# Editing a minibinder against a Bradyrhizobium phage tail assembly protein

The target is a phage tail assembly protein from Bradyrhizobium.

Target sequence: MSDTKFKLSKALQTHSGEVSELTLKEPTARLFVAHGEPFKIRVITNADESQNVEYDFDNAKMVKFLAGMVEPKVDDLIIGGLRASDYLSLRMRAAEVIIGITGTDPTQPSAA

Starting binder: SRFLRRRLRRLLREAERFAGPHSNAMALLFVQYSNAMVRVAKANGRRGSPAVRRQMRRLIRRFRRAARRYIRRHQ

Here is the predicted structure of the unmutated complex.
């Protein structure tokens, strides 16, 4: 089980008081059943043949996923009140948790 | 470089073959391994020497292993 901590640049006001850090948990299957896929990854090929990814987020679904993935528990309305820069960073960290792949160097012997 | 493009196309076909319900994960793995291929090619003047070709084959094999491992863990 992966515990990913995310520090907010602007604290959230919640029923439990002020929150300045969230912990992201792995999503349950229920989130996918209830809301569908919250994002799609596209591969972008650069002119020099290197590759990047582009995330095509469904923000409404991402807010539902975040509400189901964070501790302390905050609902989607409170998630929607995040500072925009915090939301954009948090949704990216959540996407990494959802997929569960880390950046490994494929040329190292321990890869694969 | 035509050598590199051929290897990148092979890797893309592998990623598409494994994708199924894991298209996001395979896209990320594809990017990791394709960028490794690009780095290897750049380090060797984009030449397809026997040593470079062996490195490319190794990267494709490692991609397959990583993809199969991911699928087993997320079934």
């Amino acid at each position: 089980m992966s515990d990913t901590k995310f520090k907010l640049s602007k604290a959230l006001q919640t029923h439990s008081g002020e929150v300045s850090e969230l912990t992201l948990k792995e999503p349950t299957a229920r989130l996918f059943v209830a809301h569908g896929e919250p994002f799609k990854i596209r591969v972008i090929t650069n002119a020099d043949e290197s590759q990047n990814v582009e995330y095509d987020f469904d923000n409404a679904k991402m807010v539902k996923f975040l509400a189901g993935m964070v501790e302390p528990k905050v609902d989607d309305l409170i998630i929607g009140g995040l500072r925009a820069s915090d939301y954009l960073s948090l949704r990216m960290r959540a996407a990494e948790v959802i997929i569960g792949i880390t950046g490994t160097d494929p040329t190292q012997p321990s890869a694969a | 470089s035509r050598f590199l493009r051929r290897r990148l196309r092979r890797l893309l076909r592998e990623a598409e073959r494994f994708a199924g319900p894991h298209s996001n994960a395979m896209a990320l793995l594809f990017v990791q391994y394709s960028n490794a291929m690009v780095r290897v090619a750049k380090a060797n003047g984009r030449r397809g020497s026997p040593a470079v070709r062996r490195q490319m084959r190794r990267l494709i094999r490692r991609f397959r292993r990583a993809a199969r491992r991911y699928i087993r863990r997320h079934q």

All structures and binding effects here are computed predictions, not experimental findings.

## N24V+L28I

Is the predicted effect of N24V+L28I on affinity positive, negative or null?

Result: Negative, relative to the parent (the best design so far, here the starting binder).

In the binder's second helix, N24 hydrogen-bonds to the backbone of target F39 and I41. Valine has no polar group and loses both bonds. Binder I28 keeps target V53 and I99 but trades I41 for I101. Both edits loosen the hold on the target's F39–I41 strand, a likely reason for the decline.

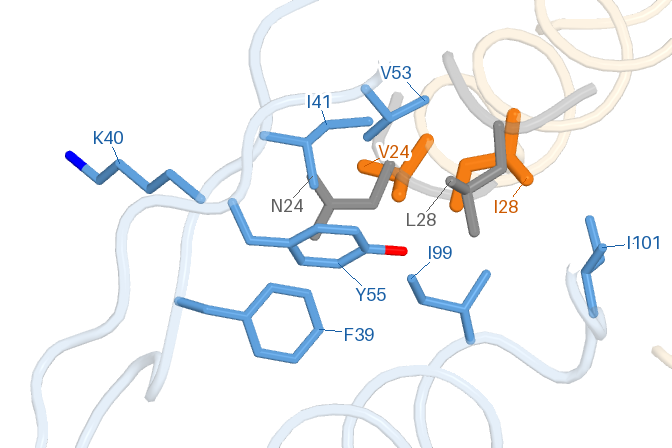
N24V and L28I near target F39, I41, V53, I99 and I101, with old side chains gray, new ones orange and target residues blue. These views use one predicted model apiece and draw its polar contacts as dashes; the text counts only contacts that most of the models share.

## S34L+R62E

Does S34L+R62E leave predicted binding better or worse than the parent's?

Result: Far worse, with no reliable complex modelled.

Binder S34 only grazes target Q51, while R62, in the third helix, hydrogen-bonds to the backbone of target P106, T107 and Q108. Glutamate cannot donate those bonds, and leucine may crowd Q51, but their effects cannot be separated.

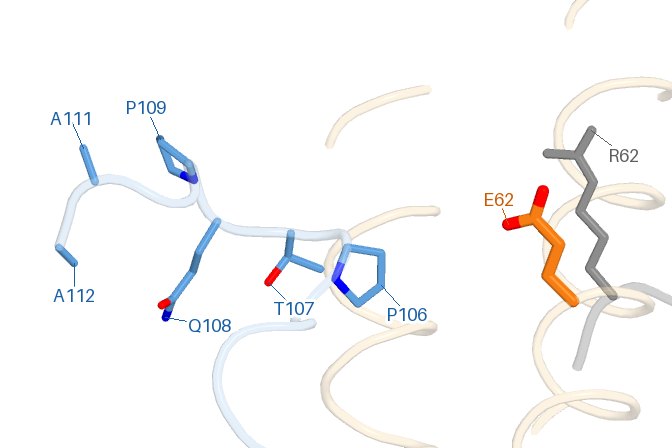
R62E beside target P106, T107 and Q108.

## Y33P+R62K

Is complex formation predicted to be favoured or disfavoured by Y33P+R62K?

Result: Neither; it looks about the same, and the parent stays.

Binder position 33 leaves target P106, and K62 keeps none of the arginine's contacts. Elsewhere, binder L28 reaches target I101 and binder K42 bonds to the backbone of target D48. These gains may compensate, but neither Y33 nor R62 appears indispensable.

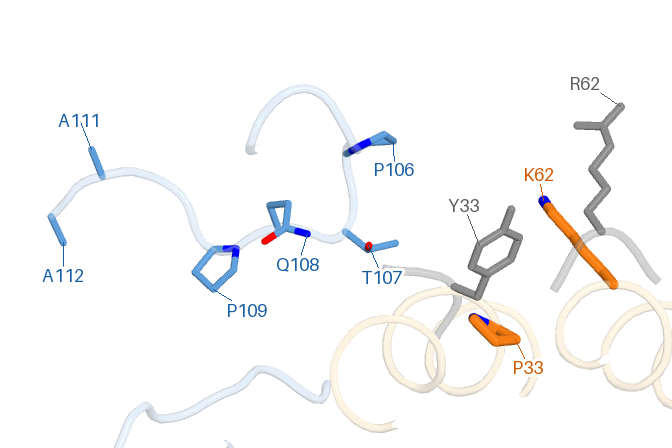
Y33P and R62K near the target's P106–A112 stretch.

## S23V+V38I+A66Q

How should S23V+V38I+A66Q rank against the parent in predicted binding?

Result: Below it.

Binder positions 23 and 66 make no lasting contact before or after. V38, in the second helix, rests against target E49, whereas the larger isoleucine only skims E49 and S50. Binder K42 also loses its salt bridge to target D48, suggesting a poorer fit along this acidic stretch.

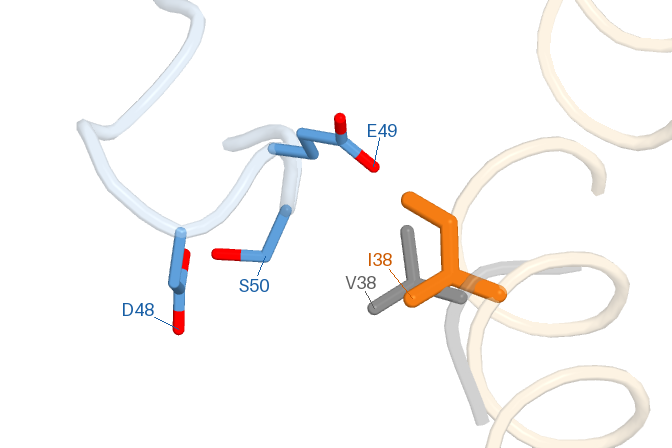
V38I beside target D48, E49 and S50.

## L8Y+Q32S+R62G

Is the binder predicted to bind better with L8Y+Q32S+R62G?

Result: No, worse.

Binder positions 8 and 32 go from faint contacts to fewer faint contacts. G62 abandons the target's P106–Q108 backbone, and binder L59 slips off P106. Since the lysine mutant shed R62's bonds without a decline, their loss is an incomplete explanation; glycine may also destabilize the third helix.

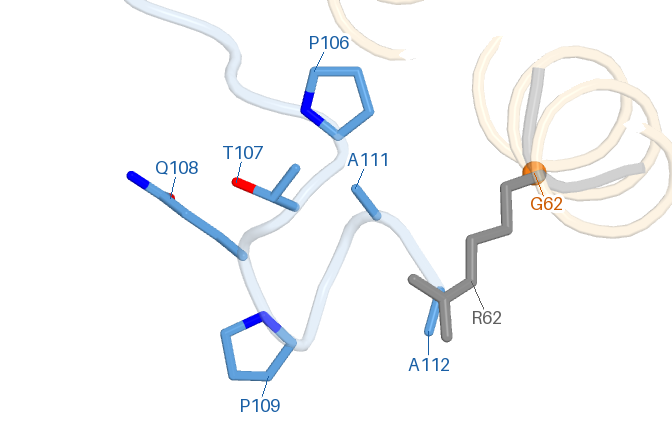
R62G beside target P106, T107 and Q108.

## L8S+A25L+R62T

Will L8S+A25L+R62T let the binder engage the target more strongly in the model?

Result: No, far less strongly, with no trustworthy placement.

Threonine is probably too short to reproduce binder R62's bonds, and serine strips a hydrophobic side chain from the first helix. Binder A25 lies at the edge of target I99 and I101, where leucine might not fit. Any of these could contribute.

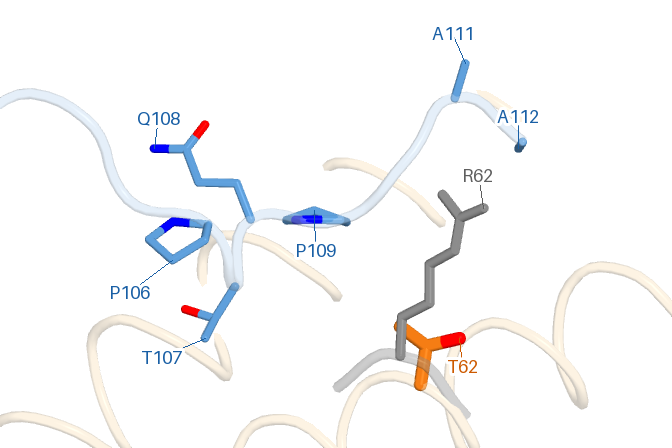
R62T near the target's P106–A112 stretch.

## L4P+L8V+R39Q

Does L4P+L8V+R39Q have a positive, negative or null effect on computed affinity?

Result: Essentially null, so the parent stays.

Binder positions 4 and 38 lose their contact with target E49, although binder F3 moves in against it. Binder V8 merely brushes target Q51. Neutral glutamine ends binder R39's salt bridge to target D105, which therefore seems dispensable.

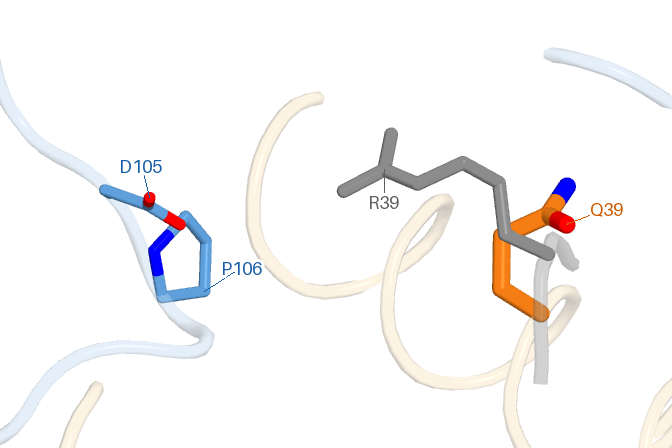
R39Q beside target D105 and P106.

## F30S+S34H+A36Y

Is modelled binding better or worse with F30S+S34H+A36Y?

Result: Far worse; the complex cannot be modelled with confidence.

All three edits lie in the binder's second helix. F30 covers target V43 and Q51, which serine is probably too small to do. Histidine and tyrosine add rings where small side chains face target Q51 and P106. Lost packing and crowding are both plausible.

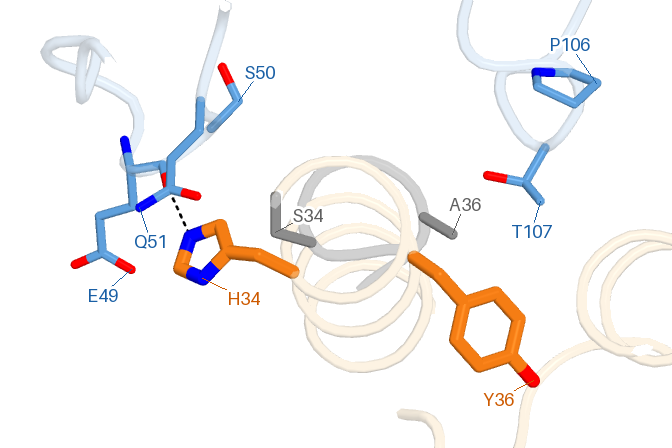
S34H and A36Y near target Q51 and P106.

## F18L+S34T+S49T

Does F18L+S34T+S49T favour or disfavour the predicted complex?

Result: It favours it, and this mutant becomes the parent.

Binder positions 18 and 49 stay clear of the target. Threonine adds a methyl group at binder position 34, turning a glancing touch on target Q51 into close contact. Binder L28 gains target I101, while binder F30 loses target V43. The snugger fit at Q51 may help, though no mutant isolates it.

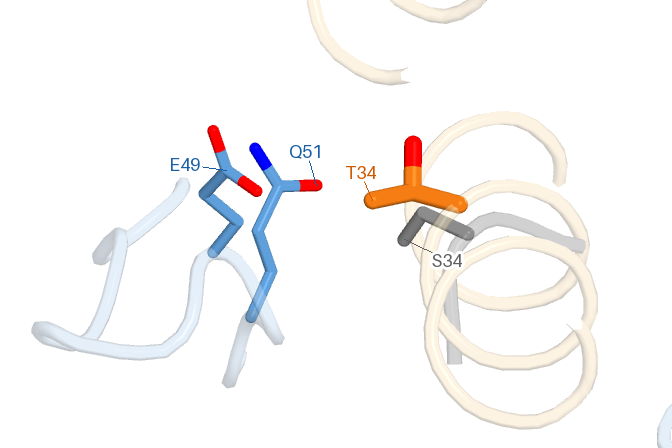
S34T beside target E49 and Q51.

## V31A+Y33L

Where does V31A+Y33L rank against the parent in computed binding?

Result: Below it.

Binder V31 nestles among target V43, Q51 and V53; alanine only just reaches the last two. Binder L33 gives up target P106. That contact was lost without a net penalty in the Y33P mutant, so the missing bulk at 31 is the likelier cause.

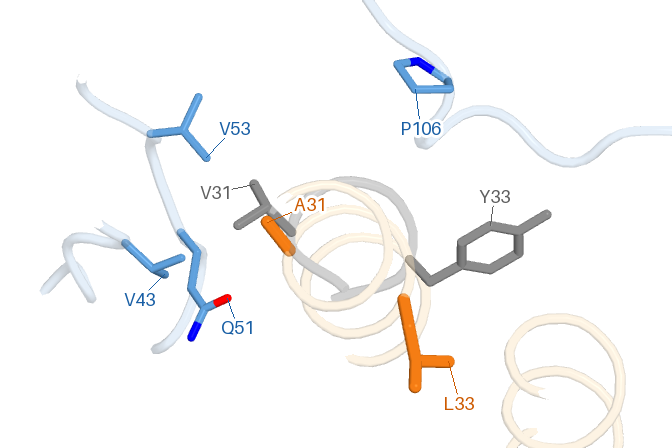
V31A and Y33L with target V43, Q51, V53 and P106.

## S1G+N24H+Y33R

Does the model bind the target better with S1G+N24H+Y33R?

Result: No, far worse, and no dependable arrangement emerges.

Binder S1 hardly meets the target, and arginine replaces the ring that lay against target P106. Histidine can form hydrogen bonds, but its shape may not match the backbone of target F39 and I41 as binder N24's amide does. This is a suspicion only.

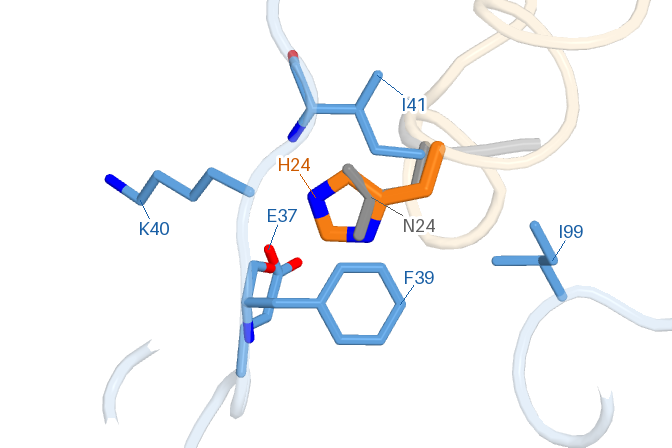
N24H beside target F39, K40 and I41.

## N24F+R46K

Is N24F+R46K expected to make the binder engage the target more strongly?

Result: No, less strongly.

Binder F24 lies against target K40 and I41 but cannot hydrogen-bond to the strand. In the binder's loop, K46 loses the arginine's bond to the backbone of target D48 and its salt bridge to E49. Binder Q32 gains a bond to the backbone of target T102, apparently too little to compensate.

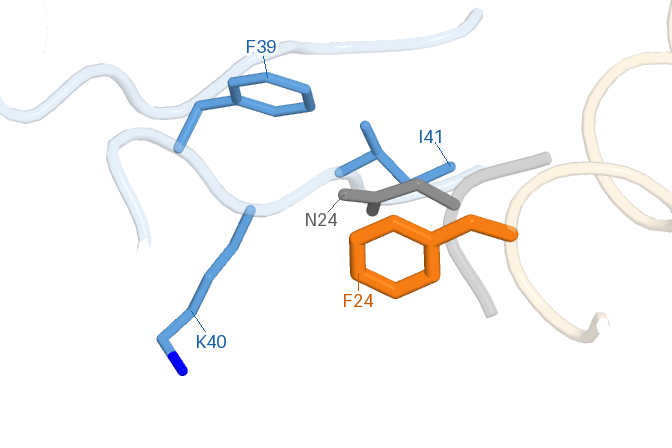
N24F beside target F39, K40 and I41.

## Y33L+K42H+R73T

Is the modelled effect of Y33L+K42H+R73T on affinity positive, negative or null?

Result: Negative.

Binder H42 still touches target D48, but histidine is mostly uncharged and the salt bridge disappears. Binder L33 leaves target P106, binder L28 leaves target I101, and position 73 makes no contact either way. Binder T34's new hydrogen bond to target Q51 does not seem to offset these losses.

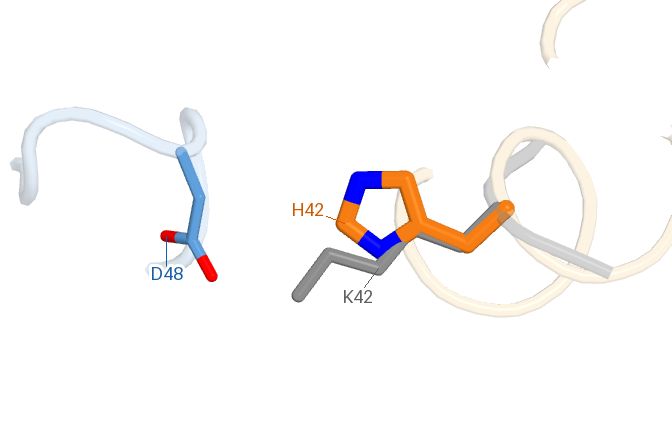
K42H beside target D48.

## L12R+R46L

Does L12R+R46L leave the binder better or worse at binding, as predicted?

Result: Better, and this mutant is the new parent.

Binder R12, in the first helix, only brushes target Q51, while L46 gives up the arginine's bonds to target D48 and E49. The contacts do not explain the gain. They do suggest that R46 is expendable, pointing to N24F as the likelier liability in N24F+R46K.

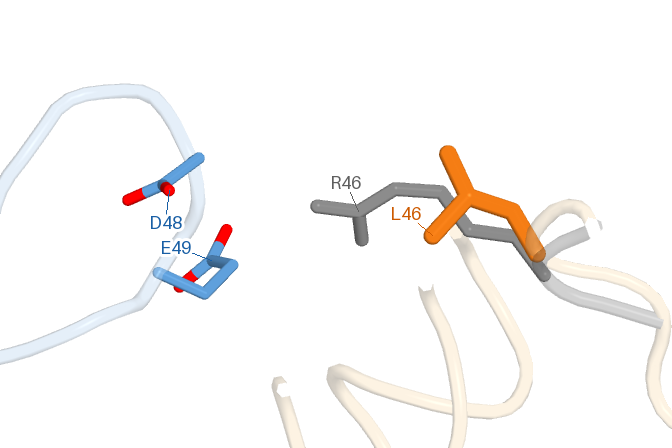
R46L near target D48 and E49.

## S1A+L28V+R53L

In the model, is complex formation favoured or disfavoured by S1A+L28V+R53L?

Result: Disfavoured.

Binder positions 1 and 53 are off the interface. Binder L28 spans target I41, V53 and I99, but the shorter valine reaches only I101. Binder N24 also loses both backbone bonds, so leucine may help seat that neighbour against the target's strand.

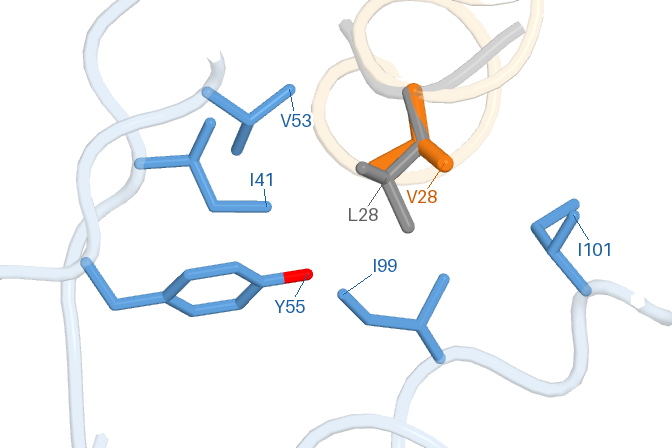
L28V among target I41, V53, I99 and I101.

## S23A+T34A+K42R

How should S23A+T34A+K42R rank against the parent for predicted binding?

Result: Above it, so these edits are kept.

Binder A23 makes no lasting contact, and A34 stays against target Q51. Binder R42 exchanges the salt bridge to target D48 for a bond to its backbone. Binder A25, L29 and F30 gain target I101, T104 and V43 respectively, while binder R39 loses target D105. Alanine favours helices, so the two new ones may help settle the second helix.

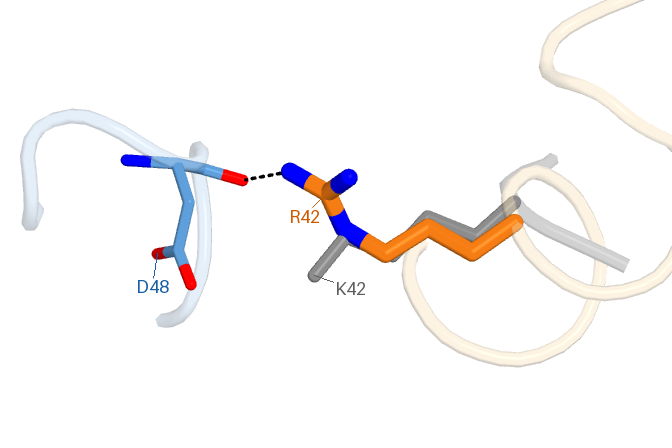
K42R beside target D48.

## What this target wants

The S23A+T34A+K42R mutant is the best design overall, with a confidently modelled interface and far better predicted binding than the start. Its net edits are L12R+F18L+S23A+S34A+K42R+R46L+S49T.

Final binder: SRFLRRRLRRLRREAERLAGPHANAMALLFVQYANAMVRVARANGLRGTPAVRRQMRRLIRRFRRAARRYIRRHQ

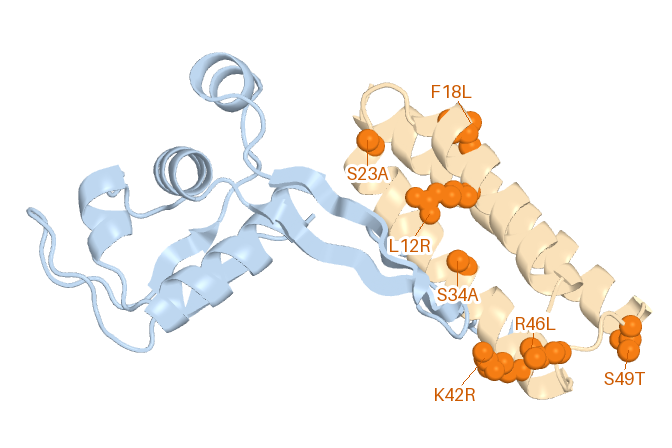
The final complex, with the target pale blue, the binder pale orange and side chains that differ from the start as orange spheres.

Because edits came in groups, preferences at single positions are inferences. The predictions favour an interface carried by the binder's second helix. It uses asparagine at 24 to bond to the backbone of target F39 and I41, and leucine at 28 to span target I41, V53, I99 and I101. Hydrophobic bulk at binder 30 and 31 covers target V43 and Q51.

Small side chains suit binder position 34, facing target Q51, and lysine or arginine suits binder 42, facing target D48. Binder N35 and Y70, never edited, add bonds to the backbone of target Q51 and I99. Binder R39, R46 and R62 seem replaceable, although only the lysine mutant holds level at 62.

The predictions discourage replacing binder N24, swapping L28 for isoleucine or valine, shrinking F30 or V31, and putting bulky side chains at 25, 34 or 36.